# Mutating a nanobody against an EfeO-type cupredoxin-like domain

Target, an EfeO-type cupredoxin-like domain-containing protein from Rhodospirillales: MIRLSGAVMAAAVLSLSLSALPARAEEPTAVELTIKDHKFTPAEIHVPAGKPTVITIHNQDTTAEEFDSSALKVEKVVAGGGTGTVRLRPLGAGKYPFSGEYHADTAKGVVIAE

Starting binder, a 125-residue nanobody: QVQLVESGGGLVQTGGSLRLSCAASGRTSSIYAMGWFRQAPGKEREFVSSIKLRRGWTFYANSVKGRFTISRDNAKNTVYLQMNSLKAEDTAVYYCAAGVQPGDDAYYEDEFDYWGQGTQVTVSS

The predicted pose of the binder on its target:
Amino acid sequence: MIRLSGAVMAAAVLSLSLSALPARAEEPTAVELTIKDHKFTPAEIHVPAGKPTVITIHNQDTTAEEFDSSALKVEKVVAGGGTGTVRLRPLGAGKYPFSGEYHADTAKGVVIAE
Amino acid sequence: QVQLVESGGGLVQTGGSLRLSCAASGRTSSIYAMGWFRQAPGKEREFVSSIKLRRGWTFYANSVKGRFTISRDNAKNTVYLQMNSLKAEDTAVYYCAAGVQPGDDAYYEDEFDYWGQGTQVTVSS
Repeated sequence: MIRLSGAVMAAAVLSLSLSALPARAEEPTAVELTIKDHKFTPAEIHVPAGKPTVITIHNQDTTAEEFDSSALKVEKVVAGGGTGTVRLRPLGAGKYPFSGEYHADTAKGVVIAE
Repeated sequence: QVQLVESGGGLVQTGGSLRLSCAASGRTSSIYAMGWFRQAPGKEREFVSSIKLRRGWTFYANSVKGRFTISRDNAKNTVYLQMNSLKAEDTAVYYCAAGVQPGDDAYYEDEFDYWGQGTQVTVSS
């Protein structure tokens, strides 16, 4: 009869040290962007200044397109029918034009950070 | 495979300057961006500066803007970090990094696939 009731006590482990680390940086602003008929929808994207952004680009055309912006410092090709993502650093307040490099006359937009 | 070798670290007085170099070798045609991160004792590694090699777009942490300048010599597969007006807070190991995934800002640590061994920079008064 060697079985003892594991008196538990223990437990009390509590107190986890509340290390305030590492709270990951704040969650990025999520943006959905669609390419159809060589146009971006929405053409005007509003994001909070000072927060990171992730843009998910859904290309509903059958041909590739390139999300291109010197203001955002990004270029990203998205295959026809495909999806791509662009992760942006926190932006200062301002307007950041972008275009579809393969159809720049119609595929235009702007990110407005405020 | 890409290999990165940093050089140019050392001891310098507050207000002084140093220039770090990072030479890339191996499959360098796949490199989309190169940059610098630093780690001070007891702190997490943090972004300092980067450059996207195709269009030459540069990025800087707020703490170094106006004092540090990143540049490149594509013929030598080398990037440089000119560090001016150095402060005690700049004391750290500086790591060169290279990424091969286009489309991102070349800002976040997980966007960089290859890392150098690091070079020590010590700023004293």

The site lay on the target's strands and loops. The binder's CDR2 faced the acidic Asp68 and Glu75 and the neighboring Lys73, while CDR3 faced the stretch from Arg87 to Pro90. Numbering is sequential along each chain and follows no antibody scheme.

Every structure here, and every gain, loss or tie, was computed rather than measured. Each candidate was made from the best design so far, called the template, and compared with it. Mutations always refer to the binder.

## The acidic patch and the edge of Arg89

The first candidate carried R55I. Binder Arg55 had formed salt bridges with target Asp68 and Glu75 and a hydrogen bond with Ser70. The mutant was predicted to bind less avidly than the template. Ile55 merely rested against Glu75, probably a poor exchange because a hydrocarbon side chain offers carboxylates neither charge nor hydrogen bonds.

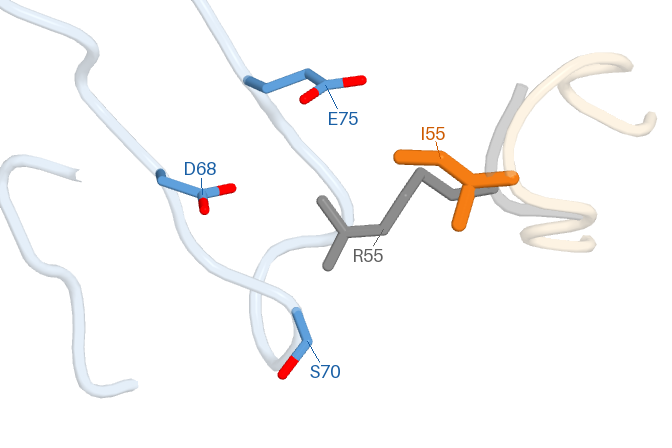
R55I beside target Asp68, Ser70 and Glu75, with the old side chain gray, the new one orange and target residues blue. Here and below, any dashes link polar atoms that lie close in one sampled model; the text goes by what most predictions agree on, which may be fewer bonds.

D105Q changed a CDR3 aspartate that lay against target Leu88 and Arg89, pairing with the arginine's charge and hydrogen-bonding to its backbone. This variant was predicted to be better able to bind, and it became the template. Gln105 gave up the salt bridge but hydrogen-bonded to the Arg89 side chain and the backbone of Leu72, Lys73 and Arg89. Binder Tyr108 gained contact with Leu88, while binder Lys52 lost its bond to the Lys73 backbone. Glutamine is longer than aspartate and can donate hydrogen bonds, which likely suited the target's backbone carbonyls.

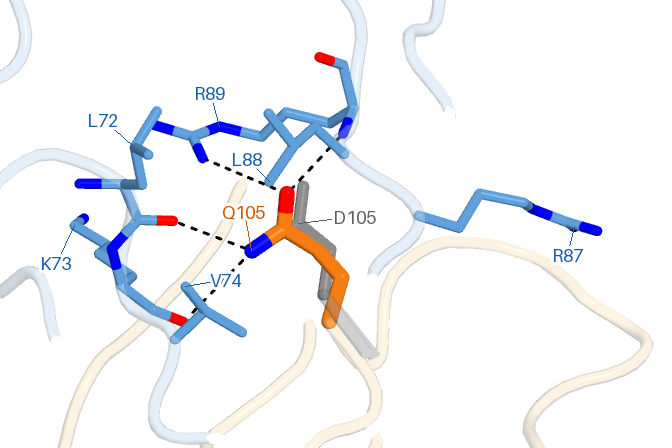
D105Q among target Leu72, Lys73, Leu88 and Arg89.

R55K put a different cation in place of the arginine that engaged target Asp68, Ser70 and Glu75. It was expected to lower affinity. Lys55 paired with Glu75 alone, and binder Gln105 lost bonds to Lys73 and Arg89. Charge was apparently insufficient without arginine's broad guanidinium group to span the patch.

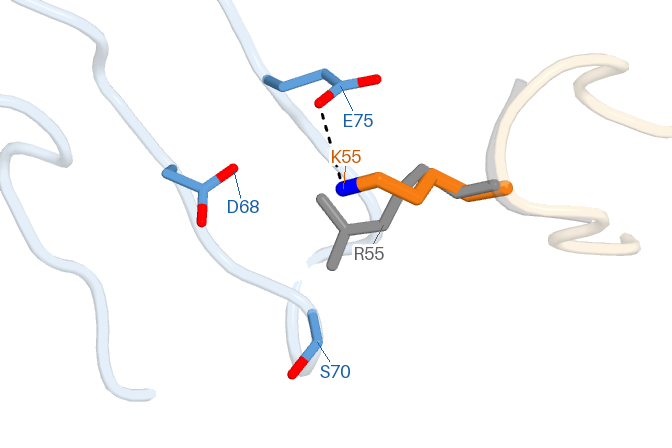
R55K with target Asp68, Ser70 and Glu75.

R54K and D110N came together, altering the salt bridges from binder Arg54 to target Glu75 and from binder Asp110 to target Arg87. Predicted affinity diminished versus the template. Lys54 kept its bridge, whereas Asn110 had no lasting contact, and new contacts from binder Lys52 and Asp104 evidently did not compensate. Losing the charge opposite Arg87 was a plausible cause, but neither mutation was tried alone.

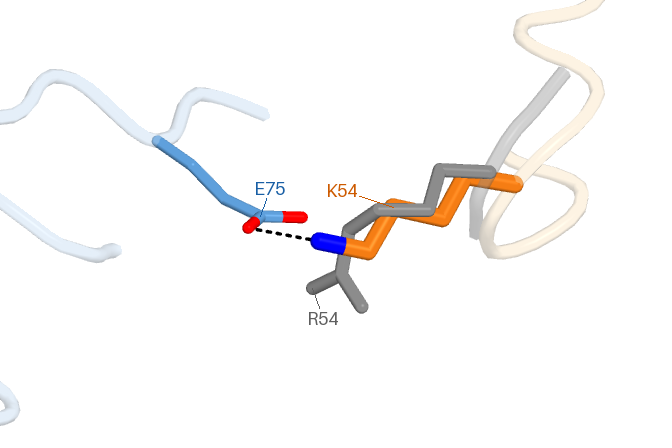
R54K next to target Glu75.

## Around Lys73 and Leu88

T58L replaced a threonine that hydrogen-bonded to target Lys73 through its own backbone. The prediction classed it as affinity-neutral, and the template stayed unchanged. Leu58 made the same bond, as might be expected when the main chain supplies the contact.

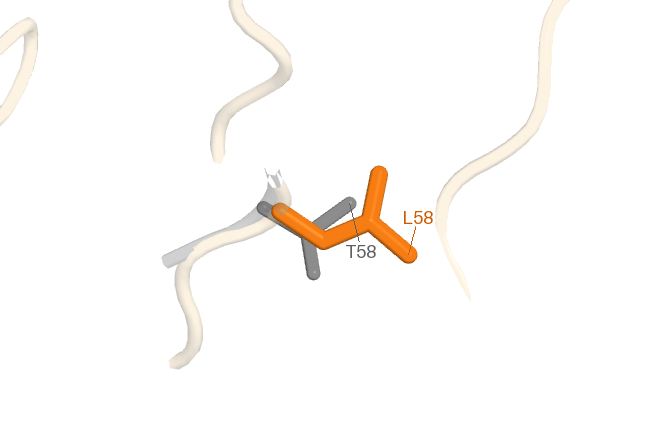
T58L, with no target residue near enough to be drawn.

Y108D removed a ring that lay across target Arg87, Leu88 and Arg89 and hydrogen-bonded to the Leu88 backbone. It left the nanobody a much weaker binder in the model. Asp108 found no steady partner, the binder shifted on the target, and Gln105 lost its hold on Leu72, Lys73 and Leu88. An acid might seem a natural match for arginines, but here they apparently served as a surface for a ring to lie on.

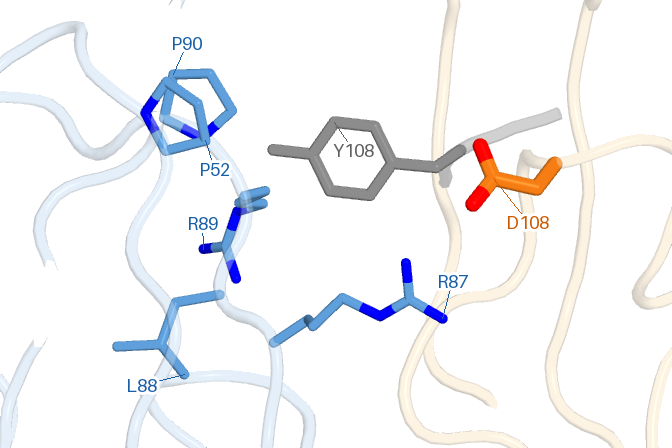
Y108D facing target Pro52 and Arg87 through Pro90.

The next candidate combined T58D and D104G. Binder Thr58 had its backbone bond to target Lys73, while Asp104 had no steady contact. This design was expected to bind less avidly than the template. Asp58 added a salt bridge to Lys73, and Gly104 only grazed target Val74 and Arg87. However, binder Arg55 let go of Ser70, and Gln105 lost bonds to the Lys73 and Arg89 backbone. Those losses may have outweighed the bridge, though the pair did not reveal which mutation was responsible.

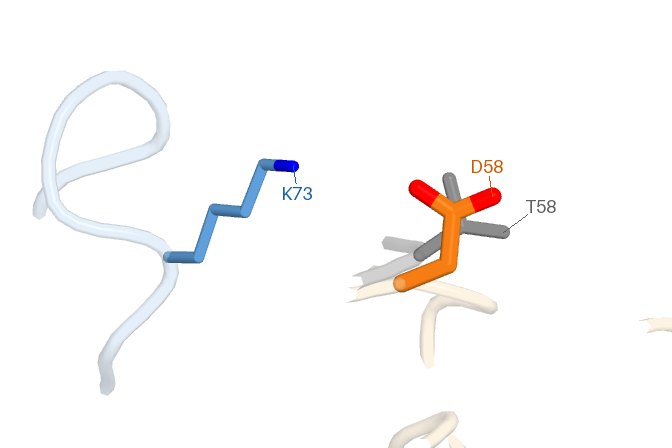
T58D beside target Lys73.

F59Y added a hydroxyl to a ring that rested on target Lys73 and Arg89. The variant was predicted to be less able to bind. Tyr59 kept that packing and hydrogen-bonded to the backbone of Leu72 and Lys73, but binder Arg55 lost its bond to Ser70, and Gln105 its bond to the Arg89 side chain. The hydroxyl may have crowded a stretch of backbone that Gln105 already used.

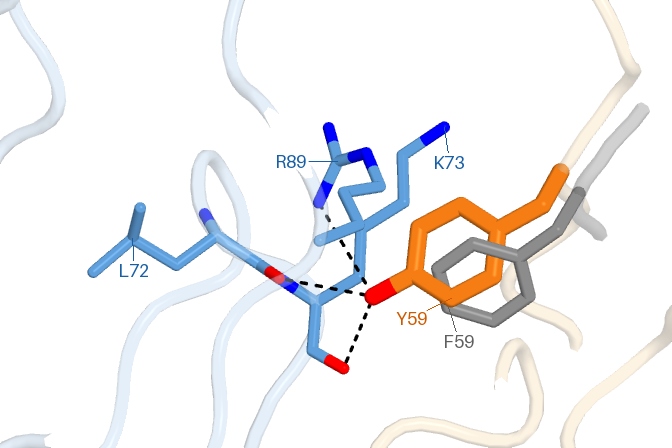
F59Y with target Leu72, Lys73 and Arg89.

## Asp68, Glu75 and the Arg87 to Pro90 stretch

R55Y placed an aromatic ring where arginine had bonded to target Asp68, Ser70 and Glu75. It was expected to lower affinity sharply. Tyr55 only leaned on Glu75, binder Trp57 lost contact with that residue, and Gln105 lost bonds to Lys73 and Arg89. The ring probably left the acids without a counter-charge while also disturbing its neighbors.

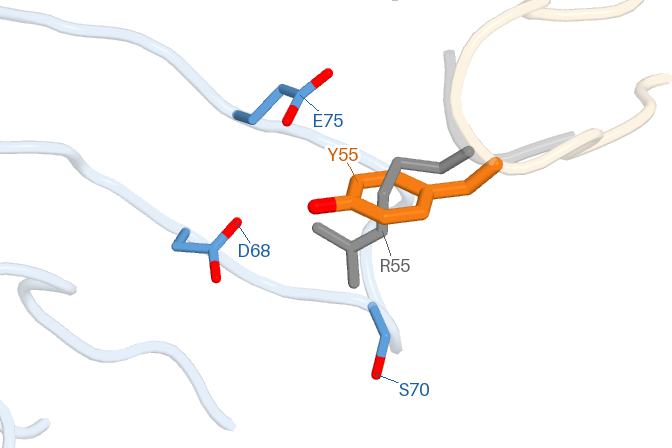
R55Y near target Asp68, Ser70 and Glu75.

Y107E and Y108D together replaced adjacent tyrosines with acids. Binder Tyr107 had covered target Arg89 and Pro90, and Tyr108 had covered Arg87 through Arg89. Computed affinity fell relative to the template. Glu107 just brushed Arg89 and Asp108 just brushed Arg87, while binder Phe59 also came away from Arg89. Lost ring packing was the likely cost, although the contacts did not explain why the drop was smaller than with Y108D alone.

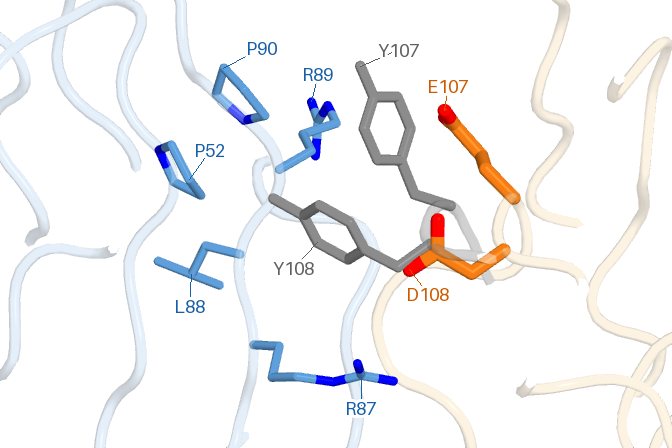
Y107E and Y108D opposite target Pro52 and Arg87 through Pro90.

Y108L exchanged the tyrosine on target Arg87, Leu88 and Arg89 for an aliphatic side chain. The prediction classed it as strongly affinity-reducing. Leu108 made no lasting contact, and Gln105 lost bonds to Lys73 and Arg89, although binder Asp104 gained a salt bridge with Arg87. Hydrophobicity alone seemed inadequate without a ring's reach and flat face.

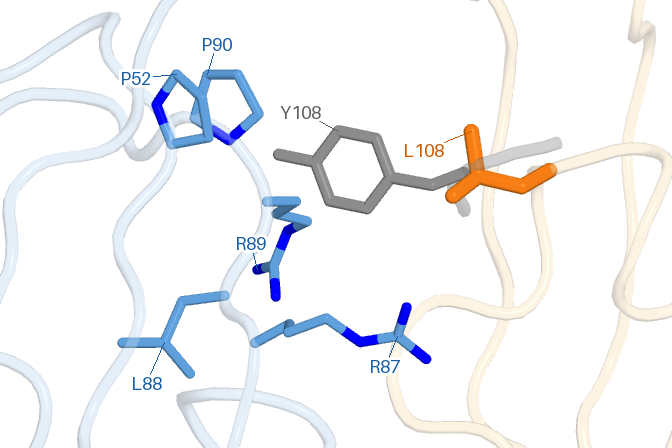
Y108L with target Pro52 and Arg87 through Pro90.

Y108F removed only the hydroxyl from that tyrosine, which had hydrogen-bonded to the target's Leu88 backbone. It left the nanobody a stronger predicted binder and joined D105Q in the template. Phe108 lacked the hydrogen bond but still covered Arg87 through Arg89 and now touched target Pro52. Binder Lys52 regained its bond to Lys73, while Gln105 lost contact with Leu88. The ring was apparently what mattered, and it may have settled more snugly without a polar tip.

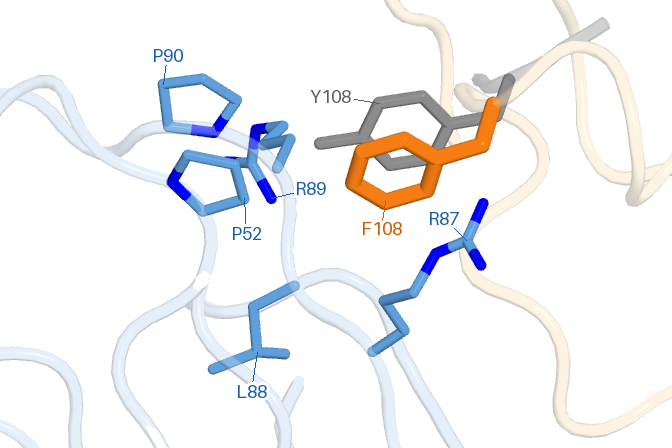
Y108F against target Pro52 and Arg87 through Pro90.

R55K was then paired with D104G, changing the arginine that held target Asp68, Ser70 and Glu75 and an aspartate with no steady partner. This candidate was expected to bind far less avidly than the template. Lys55 again reached only Glu75, Gly104 made no lasting contact, and Gln105 traded packing on Arg89 for packing on Leu88. The drop exceeded that of R55K alone. Glycine may have loosened CDR3, but the template had also changed in between.

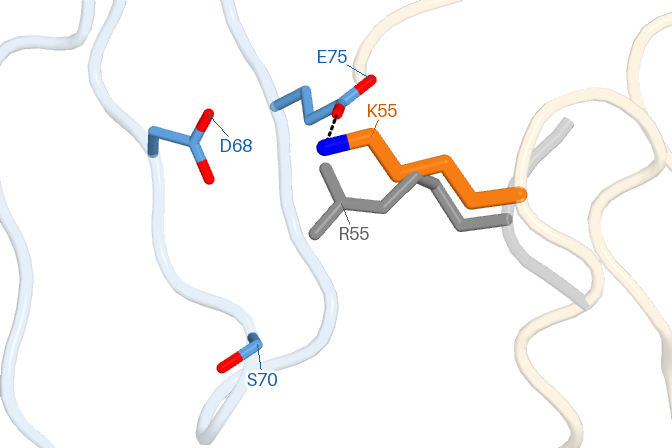
R55K alongside target Asp68, Ser70 and Glu75.

G103D and F108P came as a pair. Binder Gly103 had lightly touched target Val74, Glu75 and Lys76, while Phe108 covered Pro52 and Arg87 through Arg89. The variant was predicted to be much less able to bind. Asp103 only skimmed Glu75, Pro108 had no steady contact, and Gln105 lost its bonds to the target backbone. Losing the aromatic ring could have accounted for this, though an acid near Glu75 or proline's rigid backbone may have contributed.

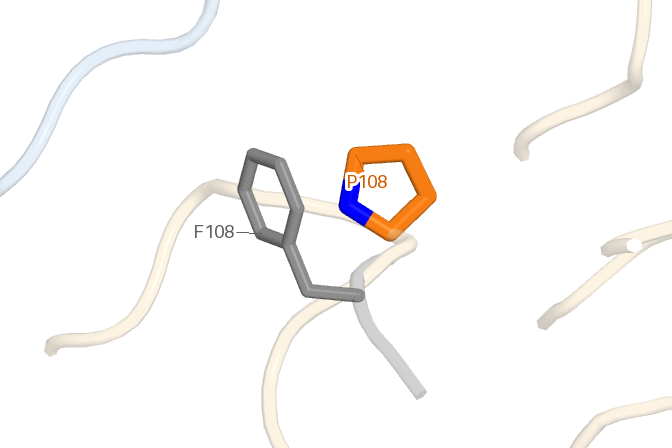
F108P, with the old binder laid onto the new pose and no target residue near enough to be drawn.

## The Lys73 and Arg89 surface

T58D was next tried alone, at the threonine whose backbone bonded to target Lys73. It was expected to lower affinity. Asp58 kept that bond and added a salt bridge to Lys73, and Gln105 regained contact with Leu88, so the contacts did not explain the decline. Possibly the bridge did not repay the cost of stripping water from the charges.

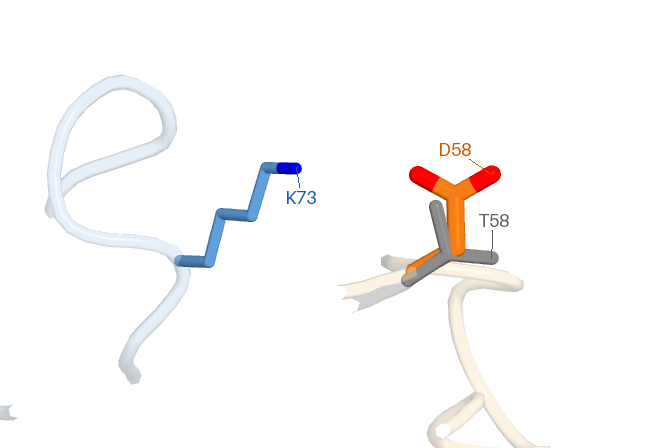
T58D close to target Lys73.

T58D was also combined with F59Q, changing both that threonine and the phenylalanine resting on target Lys73 and Arg89. Predicted affinity improved over the template, and both mutations were carried forward. Asp58 now hardly touched Lys73, while Gln59 lay against it and hydrogen-bonded to Arg89. The backbone of binder Tyr60, a framework residue, also bonded to Arg89, and Gln105 gained packing on Val74 and Leu88. Binder Lys52 and Gln105 lost their bonds to Lys73, and Arg55 its bond to Ser70.

Because T58D alone had been unfavorable on the same template, F59Q made the difference in this background, perhaps because a slim, flexible amide let Arg89 approach the binder's backbone. Whether F59Q needed Asp58 was not tested.

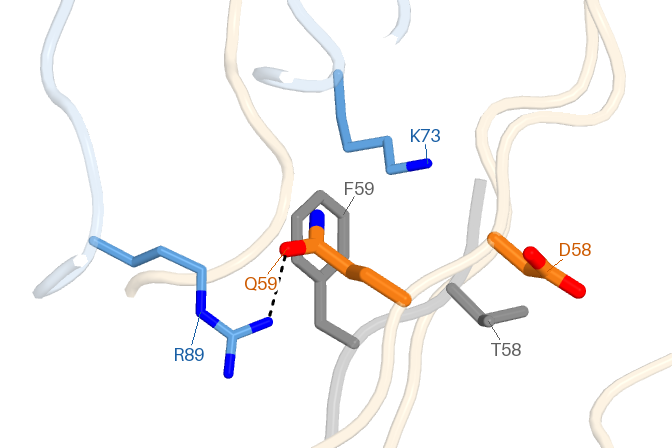
T58D and F59Q with target Lys73 and Arg89.

F108Q put glutamine in place of the ring covering target Pro52 and Arg87 through Arg89. The prediction classed it as strongly affinity-reducing. Gln108 made only glancing contact with Arg87, suggesting again that this surface called for an aromatic face.

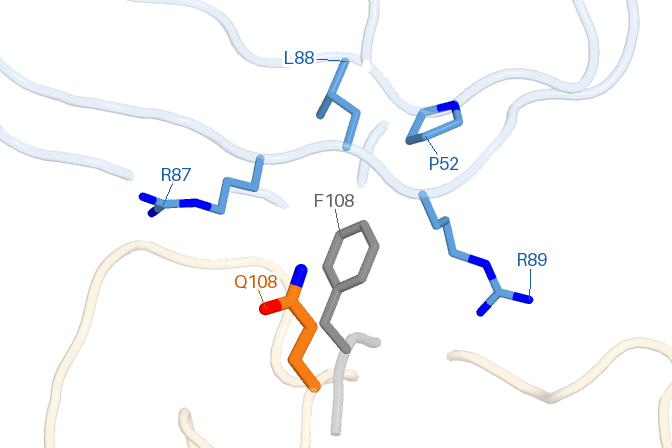
F108Q near target Pro52, Arg87, Leu88 and Arg89.

## What the target wants from a binder

The best design carried T58D, F59Q, D105Q and Y108F. It was predicted to bind far better than the starting nanobody, with a confidently modelled interface.

Final sequence: QVQLVESGGGLVQTGGSLRLSCAASGRTSSIYAMGWFRQAPGKEREFVSSIKLRRGWDQYANSVKGRFTISRDNAKNTVYLQMNSLKAEDTAVYYCAAGVQPGDQAYFEDEFDYWGQGTQVTVSS

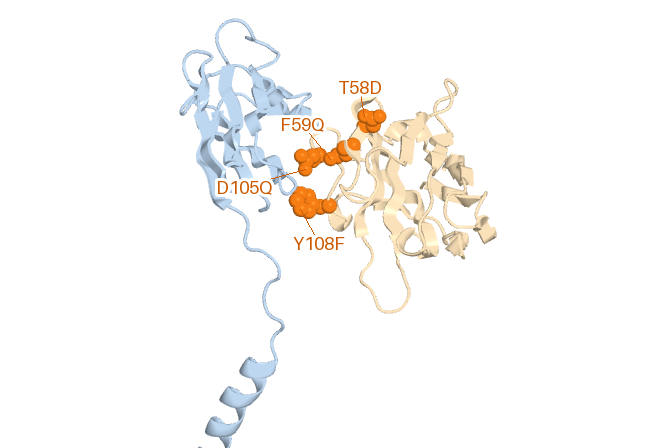
The final complex, with the target pale blue, the binder pale orange and the side chains that differ from the start as orange spheres.

The predictions favored arginine at binder position 55 to span target Asp68 and Glu75, and an aromatic ring at 108, preferably phenylalanine, to cover target Pro52 and Arg87 through Arg89. They favored glutamine at 105 to reach the target backbone, and glutamine at 59, tested only alongside Asp58, to engage Arg89.

Binder Arg54 on Glu75, Trp57 across Ser69, Ser70 and Lys73 through Glu75, Tyr107 on Arg89 and Pro90, and Asp110 on Arg87 completed the modelled interface. None was mutated alone, so their individual importance remained uncertain.

The predictions argued against isoleucine, lysine or tyrosine at 55, non-aromatic residues at 108, tyrosine at 59, and aspartate at 58 by itself. An added salt bridge or hydrogen bond did not guarantee a predicted gain. This charged site appeared to reward side chains whose shape and reach fitted it as well as their charge did.